# Designing a minibinder against a TusA family sulfurtransferase

The target is a sulfurtransferase TusA family protein from Actinomycetes.

Target sequence: MRRAARRRRGGPCRCGRGGSVSGGPVSGGYEVDARGLRCPAPVLRAAVAARALPPGAVLRVLATDPAASVDLPAWARMRGHTVTANERSDDVVVVTVRLGG

Starting binder sequence: NDPNFDRREFERMAQEIQNLLVEMIDIIADIEFGASDEPLSVQIYKFFKLARKARRKIRYLEKKFGKYSEGRRTVRRLKRTRRNTIDYFKKNIL

Predicted starting complex, target first:
């Protein structure tokens, strides 16, 4: 299965394989860049990133799809995460989430 | 603000649908992360079961609130999210 050798490397989403996490560590947490992507991509990238992170970690998600300001808090609530900020500057939404257990 | 517009019920119904759509996205995330313990056939079944339920609840929301502009905007957004999520699943999972 080619997917085993490629699971850790980034790149376009490979179906049926472990996802790549877009973004990386930043001061005080982890950042997911989903700007320019339409739904469901912002929530999907956040959900994949959260699966690789421990409880208590802070995840910042950047998006330009206006639906993200509704979708990301809904996702966070359902998964027991806490939204600590939901900010919009110009056309960029930044949702900050503290991961729960 | 129309005094006949039951905002509490509107928000409750819209939130229910949003939760179903997030569950669908989480199934995609589970598959793409590669750590799911469930067989793919079970995940496909769950995904489309949620999609059918979301469709029914969007239809109810549209019936009750489609005469209001806020209702129509919300229904349009939820329908778009549902369709895009299904299209993503078909393209990338199936």
């Amino acid at each position: 299965m080619r997917r085993a050798a490629r699971r850790r490397r980034g790149g376009p989403c490979r179906c049926g394989r472990g996802g790549s996490v877009s973004g990386g560590p930043v001061s005080g947490g982890y950042e997911v860049d989903a700007r320019g992507l339409r739904c469901p991509a912002p929530v999907l990238r956040a959900a994949v990133a959260a699966r690789a992170l421990p409880p208590g970690a802070v995840l910042r998600v950047l998006a330009t799809d206006p639906a993200a300001s509704v979708d990301l808090p809904a996702w966070a609530r359902m998964r027991g995460h806490t939204v600590t900020a939901n900010e919009r500057s110009d056309d960029v939404v930044v949702v900050t989430v503290r991961l729960g257990g | 603000n129309d005094p006949n517009f039951d905002r509490r019920e509107f928000e409750r119904m819209a939130q229910e649908i949003q939760n179903l759509l997030v569950e669908m996205i989480d199934i995609i995330a589970d598959i793409e992360f590669g750590a799911s313990d469930e067989p793919l056939s079970v995940q496909i079944y769950k995904f489309f079961k949620l999609a059918r339920k979301a469709r029914r609840k969007i239809r109810y929301l549209e019936k009750k609130f489609g005469k209001y502009s806020e209702g129509r905007r919300t229904v349009r957004r939820l329908k778009r999210t549902r369709r895009n999520t299904i299209d993503y699943f078909k393209k990338n999972i199936l």

All structures and effects described here are computed predictions, and none has been tested by experiment.

## Helix 1 along the target surface

The Glu23Asp and Ile93Thr variant is predicted to bind the target worse than the starting design. On binder helix 1, Glu23 rests against target Met78, which the shorter aspartate hardly reaches. Binder position 93 has no steady contact in either form. The binder also shifts, and its Gln15 loses a hydrogen bond to target Arg77. Neither substitution can be blamed alone, and the starting design remains the parent, the best design so far.

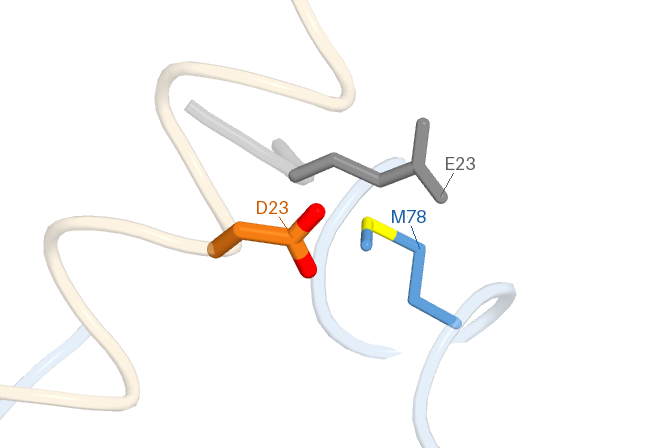
Glu23Asp beside target Met78, with the old side chain in gray, the new one in orange and target residues in blue. These views use one predicted model apiece and draw its polar contacts as dashes; the text follows the consensus of the predictions, so the two can differ.

Judged against the parent, Gln18Phe confers diminished predicted binding. The glutamine hydrogen-bonds to target Asp71 and lies against target Ala74. Phenylalanine touches both but cannot form that bond, and in the shifted pose binder Val22 leaves target Trp75. A large nonpolar ring probably fits poorly beside the carboxylate.

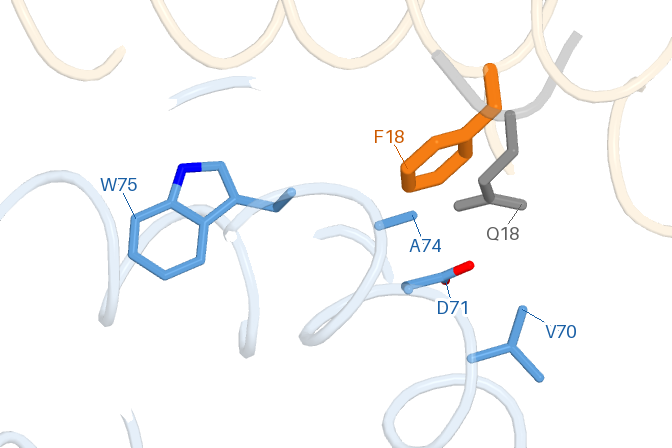
Gln18Phe with target Val70, Asp71, Ala74 and Trp75.

When you put Glu23Ala and Phe33Trp into the binder, predicted affinity holds. Alanine only grazes target Met78, while tryptophan lies against target Arg51 and Ala52 as phenylalanine does. The pose shifts, and binder Asn84 gains a hydrogen bond to the backbone of target Cys39. A tie leaves the parent in place.

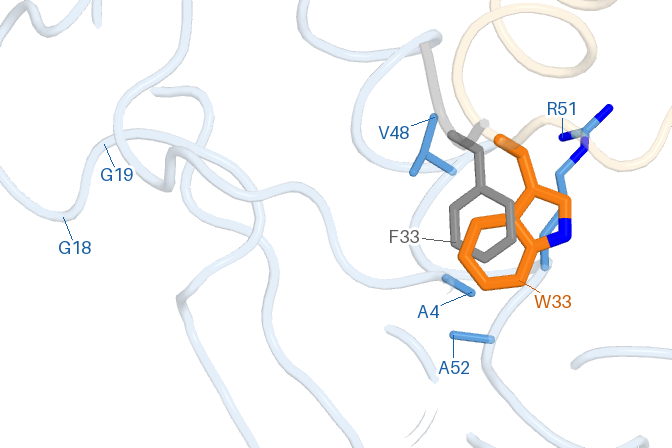
Phe33Trp with nearby target residues, including Val48, Arg51 and Ala52.

## Helix 3 and the neighboring face of helix 1

The model's output for Arg77Ala with Lys91Glu is impaired binding. Binder Arg77, on helix 3, forms a salt bridge with target Asp71 that alanine cannot replace, while binder position 91 has no steady partner before or after. The lost bridge is a plausible cause, although the pair is not separated. A new bridge from binder Arg80 to target Asp65 in the shifted pose apparently does not compensate.

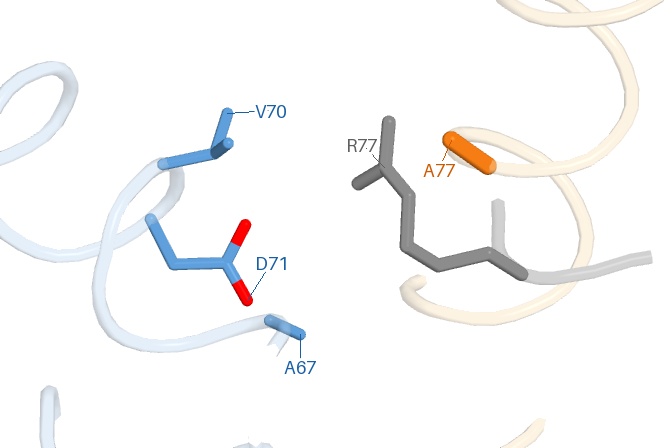
Binder Arg77Ala with target Ala67, Val70 and Asp71.

My read on Asp26Ile with Asn84Met is a predicted gain in affinity. Binder Asp26 forms salt bridges with target Arg51 and Arg79, whereas isoleucine just brushes those residues and target Trp75. Methionine keeps the contact with target Cys39 and adds target Arg38. The binder moves, and its Arg80 pairs with target Asp65. Nonpolar contact may repay the lost charge pairs, but the credit cannot be divided. This candidate becomes the parent.

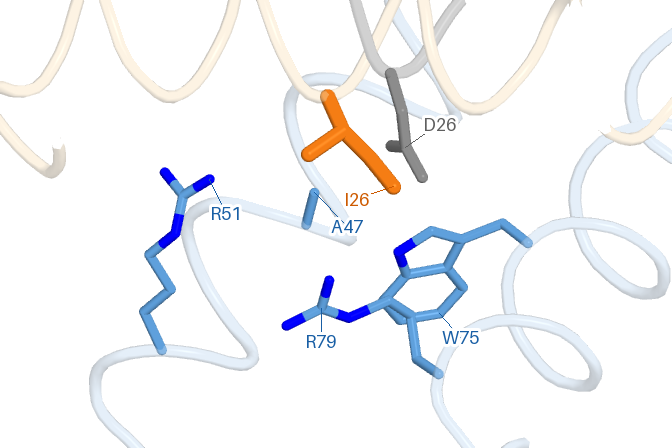
Asp26Ile with target Ala47, Arg51, Trp75 and Arg79.

The Glu32Ile and Phe33Leu variant is expected to bind about as well as the parent. Binder position 32 gives up a marginal contact with target Leu44. Leucine at 33 keeps the packing against target Val48 and also reaches target Arg51, so an aromatic ring seems unnecessary there. Neither substitution is kept.

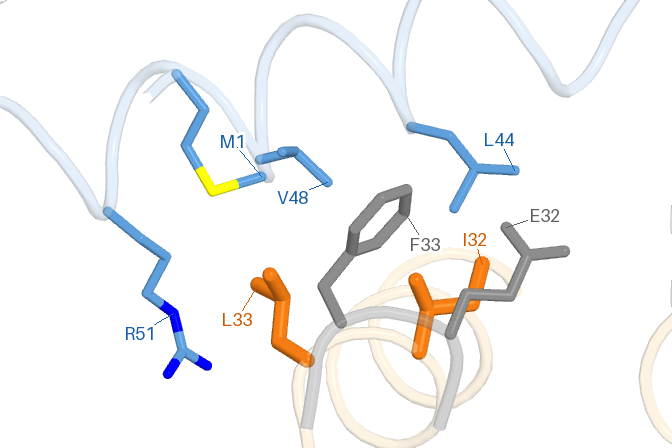
Phe33Leu and Glu32Ile with target Met1, Leu44, Val48 and Arg51.

Compared with the parent, Gln15Arg with Met84Asn weakens modelled binding. Binder Gln15 hydrogen-bonds to target Arg77, while the incoming arginine finds no steady partner, perhaps because like charges repel. Asparagine at 84 still touches target Cys39 but no longer target Arg38. Either loss could contribute.

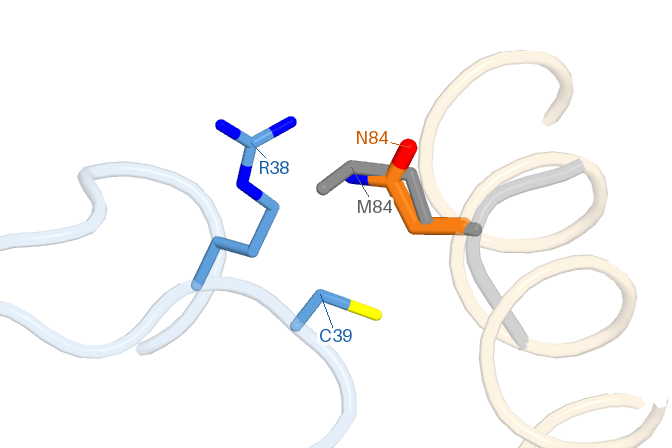
Met84Asn with target Arg38 and Cys39.

## The nonpolar face of helix 1 and the binder's loops

When you put Val22Tyr and Ala35Trp into the binder, predicted affinity falls steeply. Binder Val22 sits against target Ala74, Trp75 and Met78. Tyrosine leaves Ala74 and extends to target Val43 and Arg79. In a binder loop, Trp35 adds target Val48 to an existing contact with target Arg51, while binder Asp30 loses its salt bridge to that arginine. One or both large rings probably crowd the site, so touching more residues need not mean fitting better.

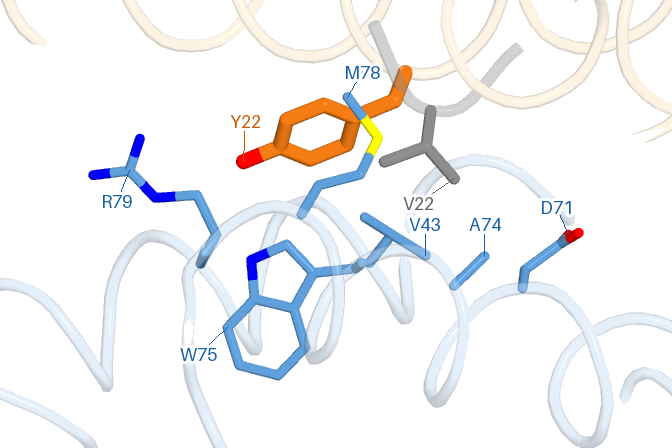
Val22Tyr with target Val43, Asp71, Ala74, Trp75, Met78 and Arg79.

For Ile28Asp, the model gives impaired binding. Both side chains lie against target Leu44, so the contacts alone do not explain the result. Chemistry suggests a reason: a carboxylate pressed against leucine gives up some water and gains no polar partner in return.

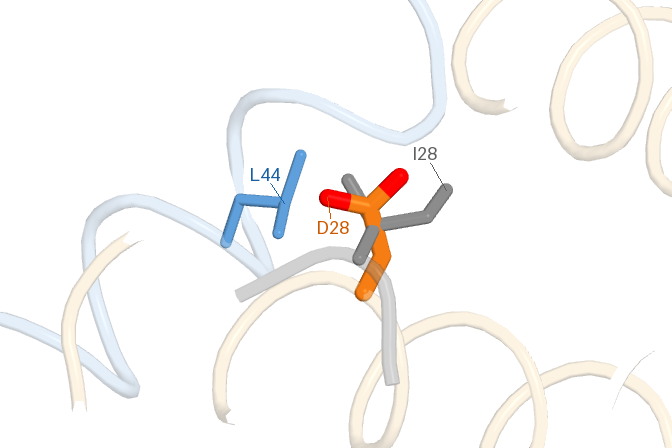
Ile28Asp beside target Leu44.

I read the prediction for Tyr68His as no real difference in affinity. Neither side chain at this binder loop position makes steady contact with the target, which fits a neutral result. The parent keeps tyrosine.

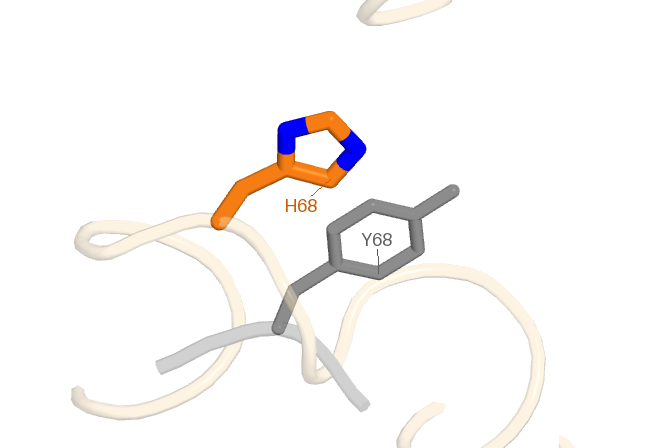
Tyr68His, with no target residue close enough to be drawn.

The Ile26Phe variant is predicted to bind about as well as the parent. Isoleucine lightly touches target Arg51, Trp75 and Arg79, whereas phenylalanine settles against target Trp75, Met78 and Arg79. There appears to be room for a ring here, but the fuller packing brings no clear benefit, and isoleucine stays.

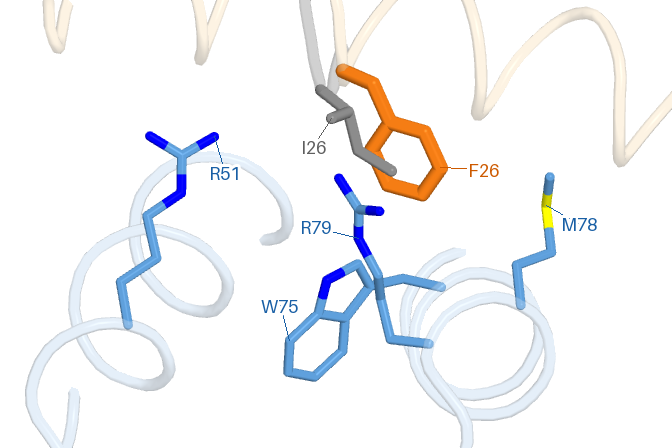
Ile26Phe with target Arg51, Trp75, Met78 and Arg79.

## Around target Arg51, Arg79 and Asp71

Judged against the parent, Ala29Asp confers improved predicted binding. Alanine offers target Arg51 a backbone hydrogen bond, while aspartate forms salt bridges with both target Arg51 and Arg79. Nearby, binder Asp30 switches from Arg51 to Arg79, binder Phe33 moves from target Val48 to Arg51, and binder Ile26 gains target Met78. The likely lesson is placement: aspartate is unfavorable at binder position 28, against a leucine, yet one residue along it meets positive charge. This candidate becomes the parent.

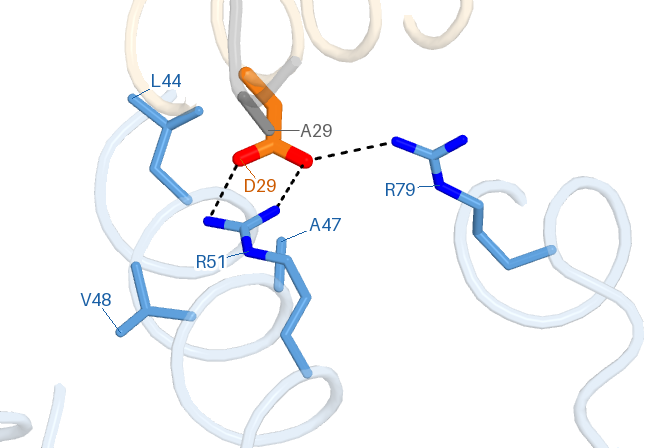
Ala29Asp with target Leu44, Ala47, Val48, Arg51 and Arg79.

When you put Val22Ile into the binder, computed affinity holds. Isoleucine preserves the contacts with target Ala74, Trp75 and Met78 and also touches target Asp71. The site seems to accept an extra carbon without rewarding it, and valine is retained.

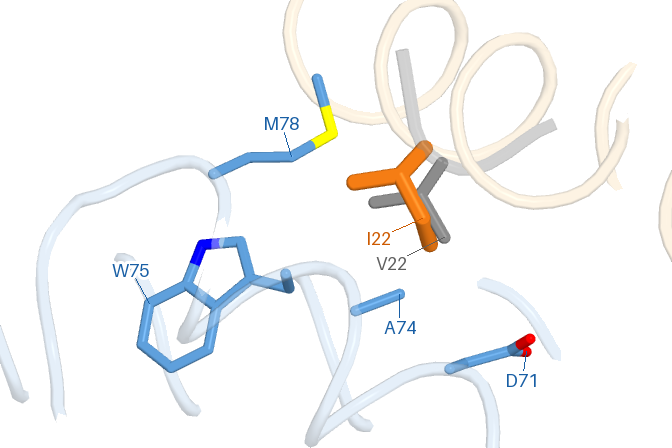
Val22Ile with target Asp71, Ala74, Trp75 and Met78.

The model's output for Gln18His with Phe33Leu is severely impaired binding. Histidine keeps the contact with target Val70 and the hydrogen bond to target Asp71, and leucine stays against target Arg51, so the local contacts do not explain the drop. On helix 3, however, binder Arg77 leaves target Val70 and binder Arg80 loses its bridge to target Asp65. Since Leu33 is tolerated in an earlier pair, suspicion falls on the histidine ring, though this remains an inference.

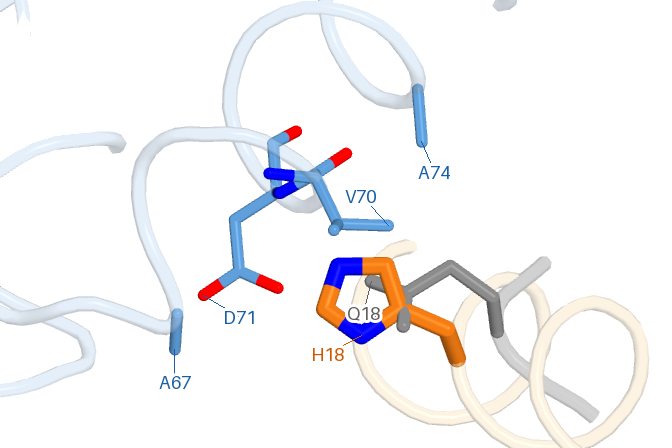
Gln18His with target Ala67, Val70, Asp71 and Ala74.

My read on Glu23Met with Glu32Leu is no real difference in predicted affinity. Methionine lies against target Met78 just as glutamate does, and leucine at 32 loses only glancing contacts with target Cys13 and Leu44. Binder Phe33 slides from target Arg51 to Val48. Neither negative charge seems essential, and the parent is unchanged.

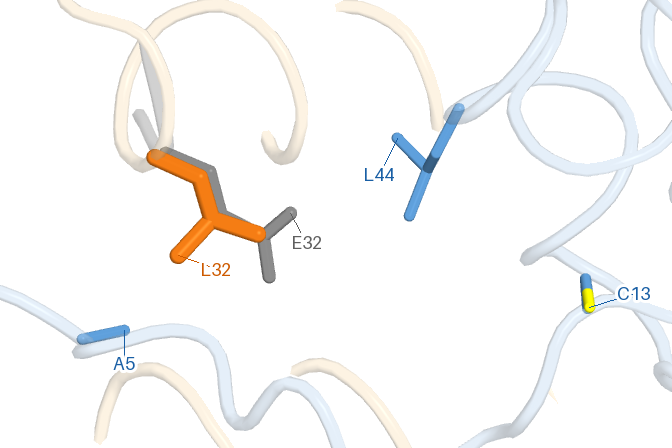
Glu32Leu with target Ala5, Cys13 and Leu44.

The Gln18Thr and Met84Asn variant is predicted to bind the target better. Threonine stays against target Val70 but drops the hydrogen bond to target Asp71, and asparagine keeps target Arg38 while leaving Cys39. Binder Arg77 comes off target Val70. Binder Arg80 loses its bridge to target Asp65 but also escapes the like charge of target Arg38. That relief, or a more compact residue at 18, may help. Met84Asn and the same relief also occur in an earlier, poorer candidate, which points toward threonine without isolating it. Both substitutions are carried forward.

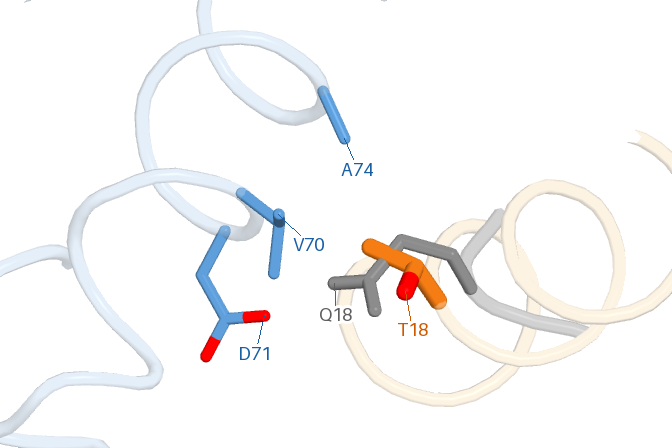
Gln18Thr with target Val70, Asp71 and Ala74.

## The C-terminal stretch of helix 1

Judged against this parent, Phe33Ser confers no change in predicted binding. Serine still touches target Arg51 despite being much smaller and polar, which suggests that the ring contributes little. The parent keeps phenylalanine.

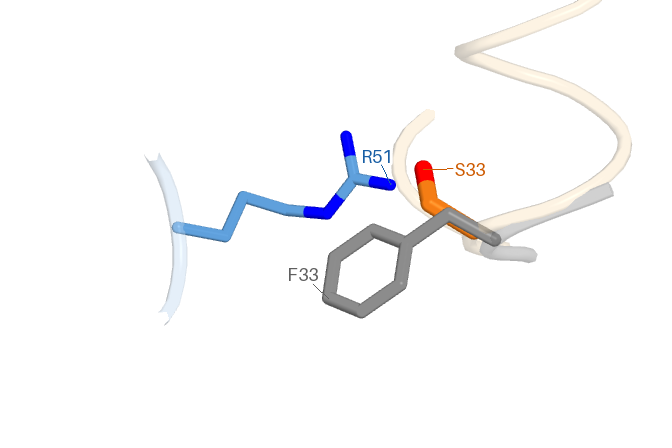
Phe33Ser beside target Arg51.

When you put Asp30Glu into the binder, modelled affinity stays about level. Either carboxylate forms a salt bridge with target Arg79, whose flexible side chain can presumably absorb the difference in length. Aspartate remains.

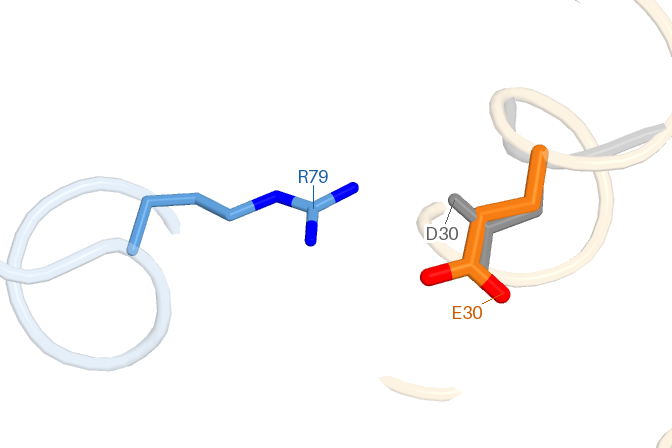
Asp30Glu beside target Arg79.

## The interface as a whole

The best design overall is the candidate made by Gln18Thr and Met84Asn. It differs from the start by Gln18Thr, Asp26Ile and Ala29Asp, since position 84 has returned to asparagine. It is predicted to bind far better than the start, and its interface is modelled with confidence.

Final binder sequence: NDPNFDRREFERMAQEITNLLVEMIIIIDDIEFGASDEPLSVQIYKFFKLARKARRKIRYLEKKFGKYSEGRRTVRRLKRTRRNTIDYFKKNIL

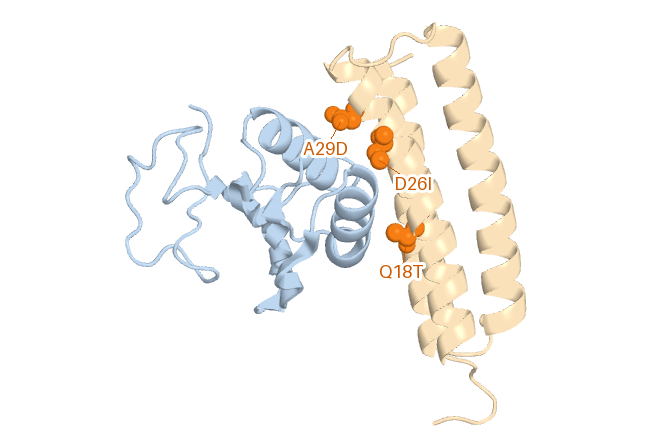
The whole final complex, with the target in pale blue, the binder in pale orange and the side chains that differ from the start as orange spheres.

The predictions favor a nonpolar face on binder helix 1 with negative charge beside it. Binder Val22 and Ile26 cover the target patch around Trp75 and Met78, flanked by binder Asn19 and Glu23. Valine or isoleucine suits position 22, and isoleucine or phenylalanine suits 26. Binder Ile25, which is never varied, meets target Pro40, Val43 and Leu44, and binder Ile28 also rests on Leu44. The clearest single gain is aspartate at binder position 29, facing target Arg51 and Arg79, with either acidic residue at 30.

At binder position 18, the favored design has a compact threonine against target Val70 and does without that position's hydrogen bond to target Asp71. Helix 3 supplies the rest: binder Arg77 lies on target Pro66 and Ala67, binder Thr81 and Asn84 on target Cys39 and Arg38 respectively, and binder Tyr88 on target Pro40 and Leu44. Binder positions 32, 33 and 68 appear permissive.

The predictions argue against a ring at binder position 18 and a carboxylate at 28. With less certainty, because the evidence comes from paired substitutions, they also discourage bulky aromatics at 22 and 35, arginine at 15, aspartate at 23 and removal of the binder's Arg77 side chain.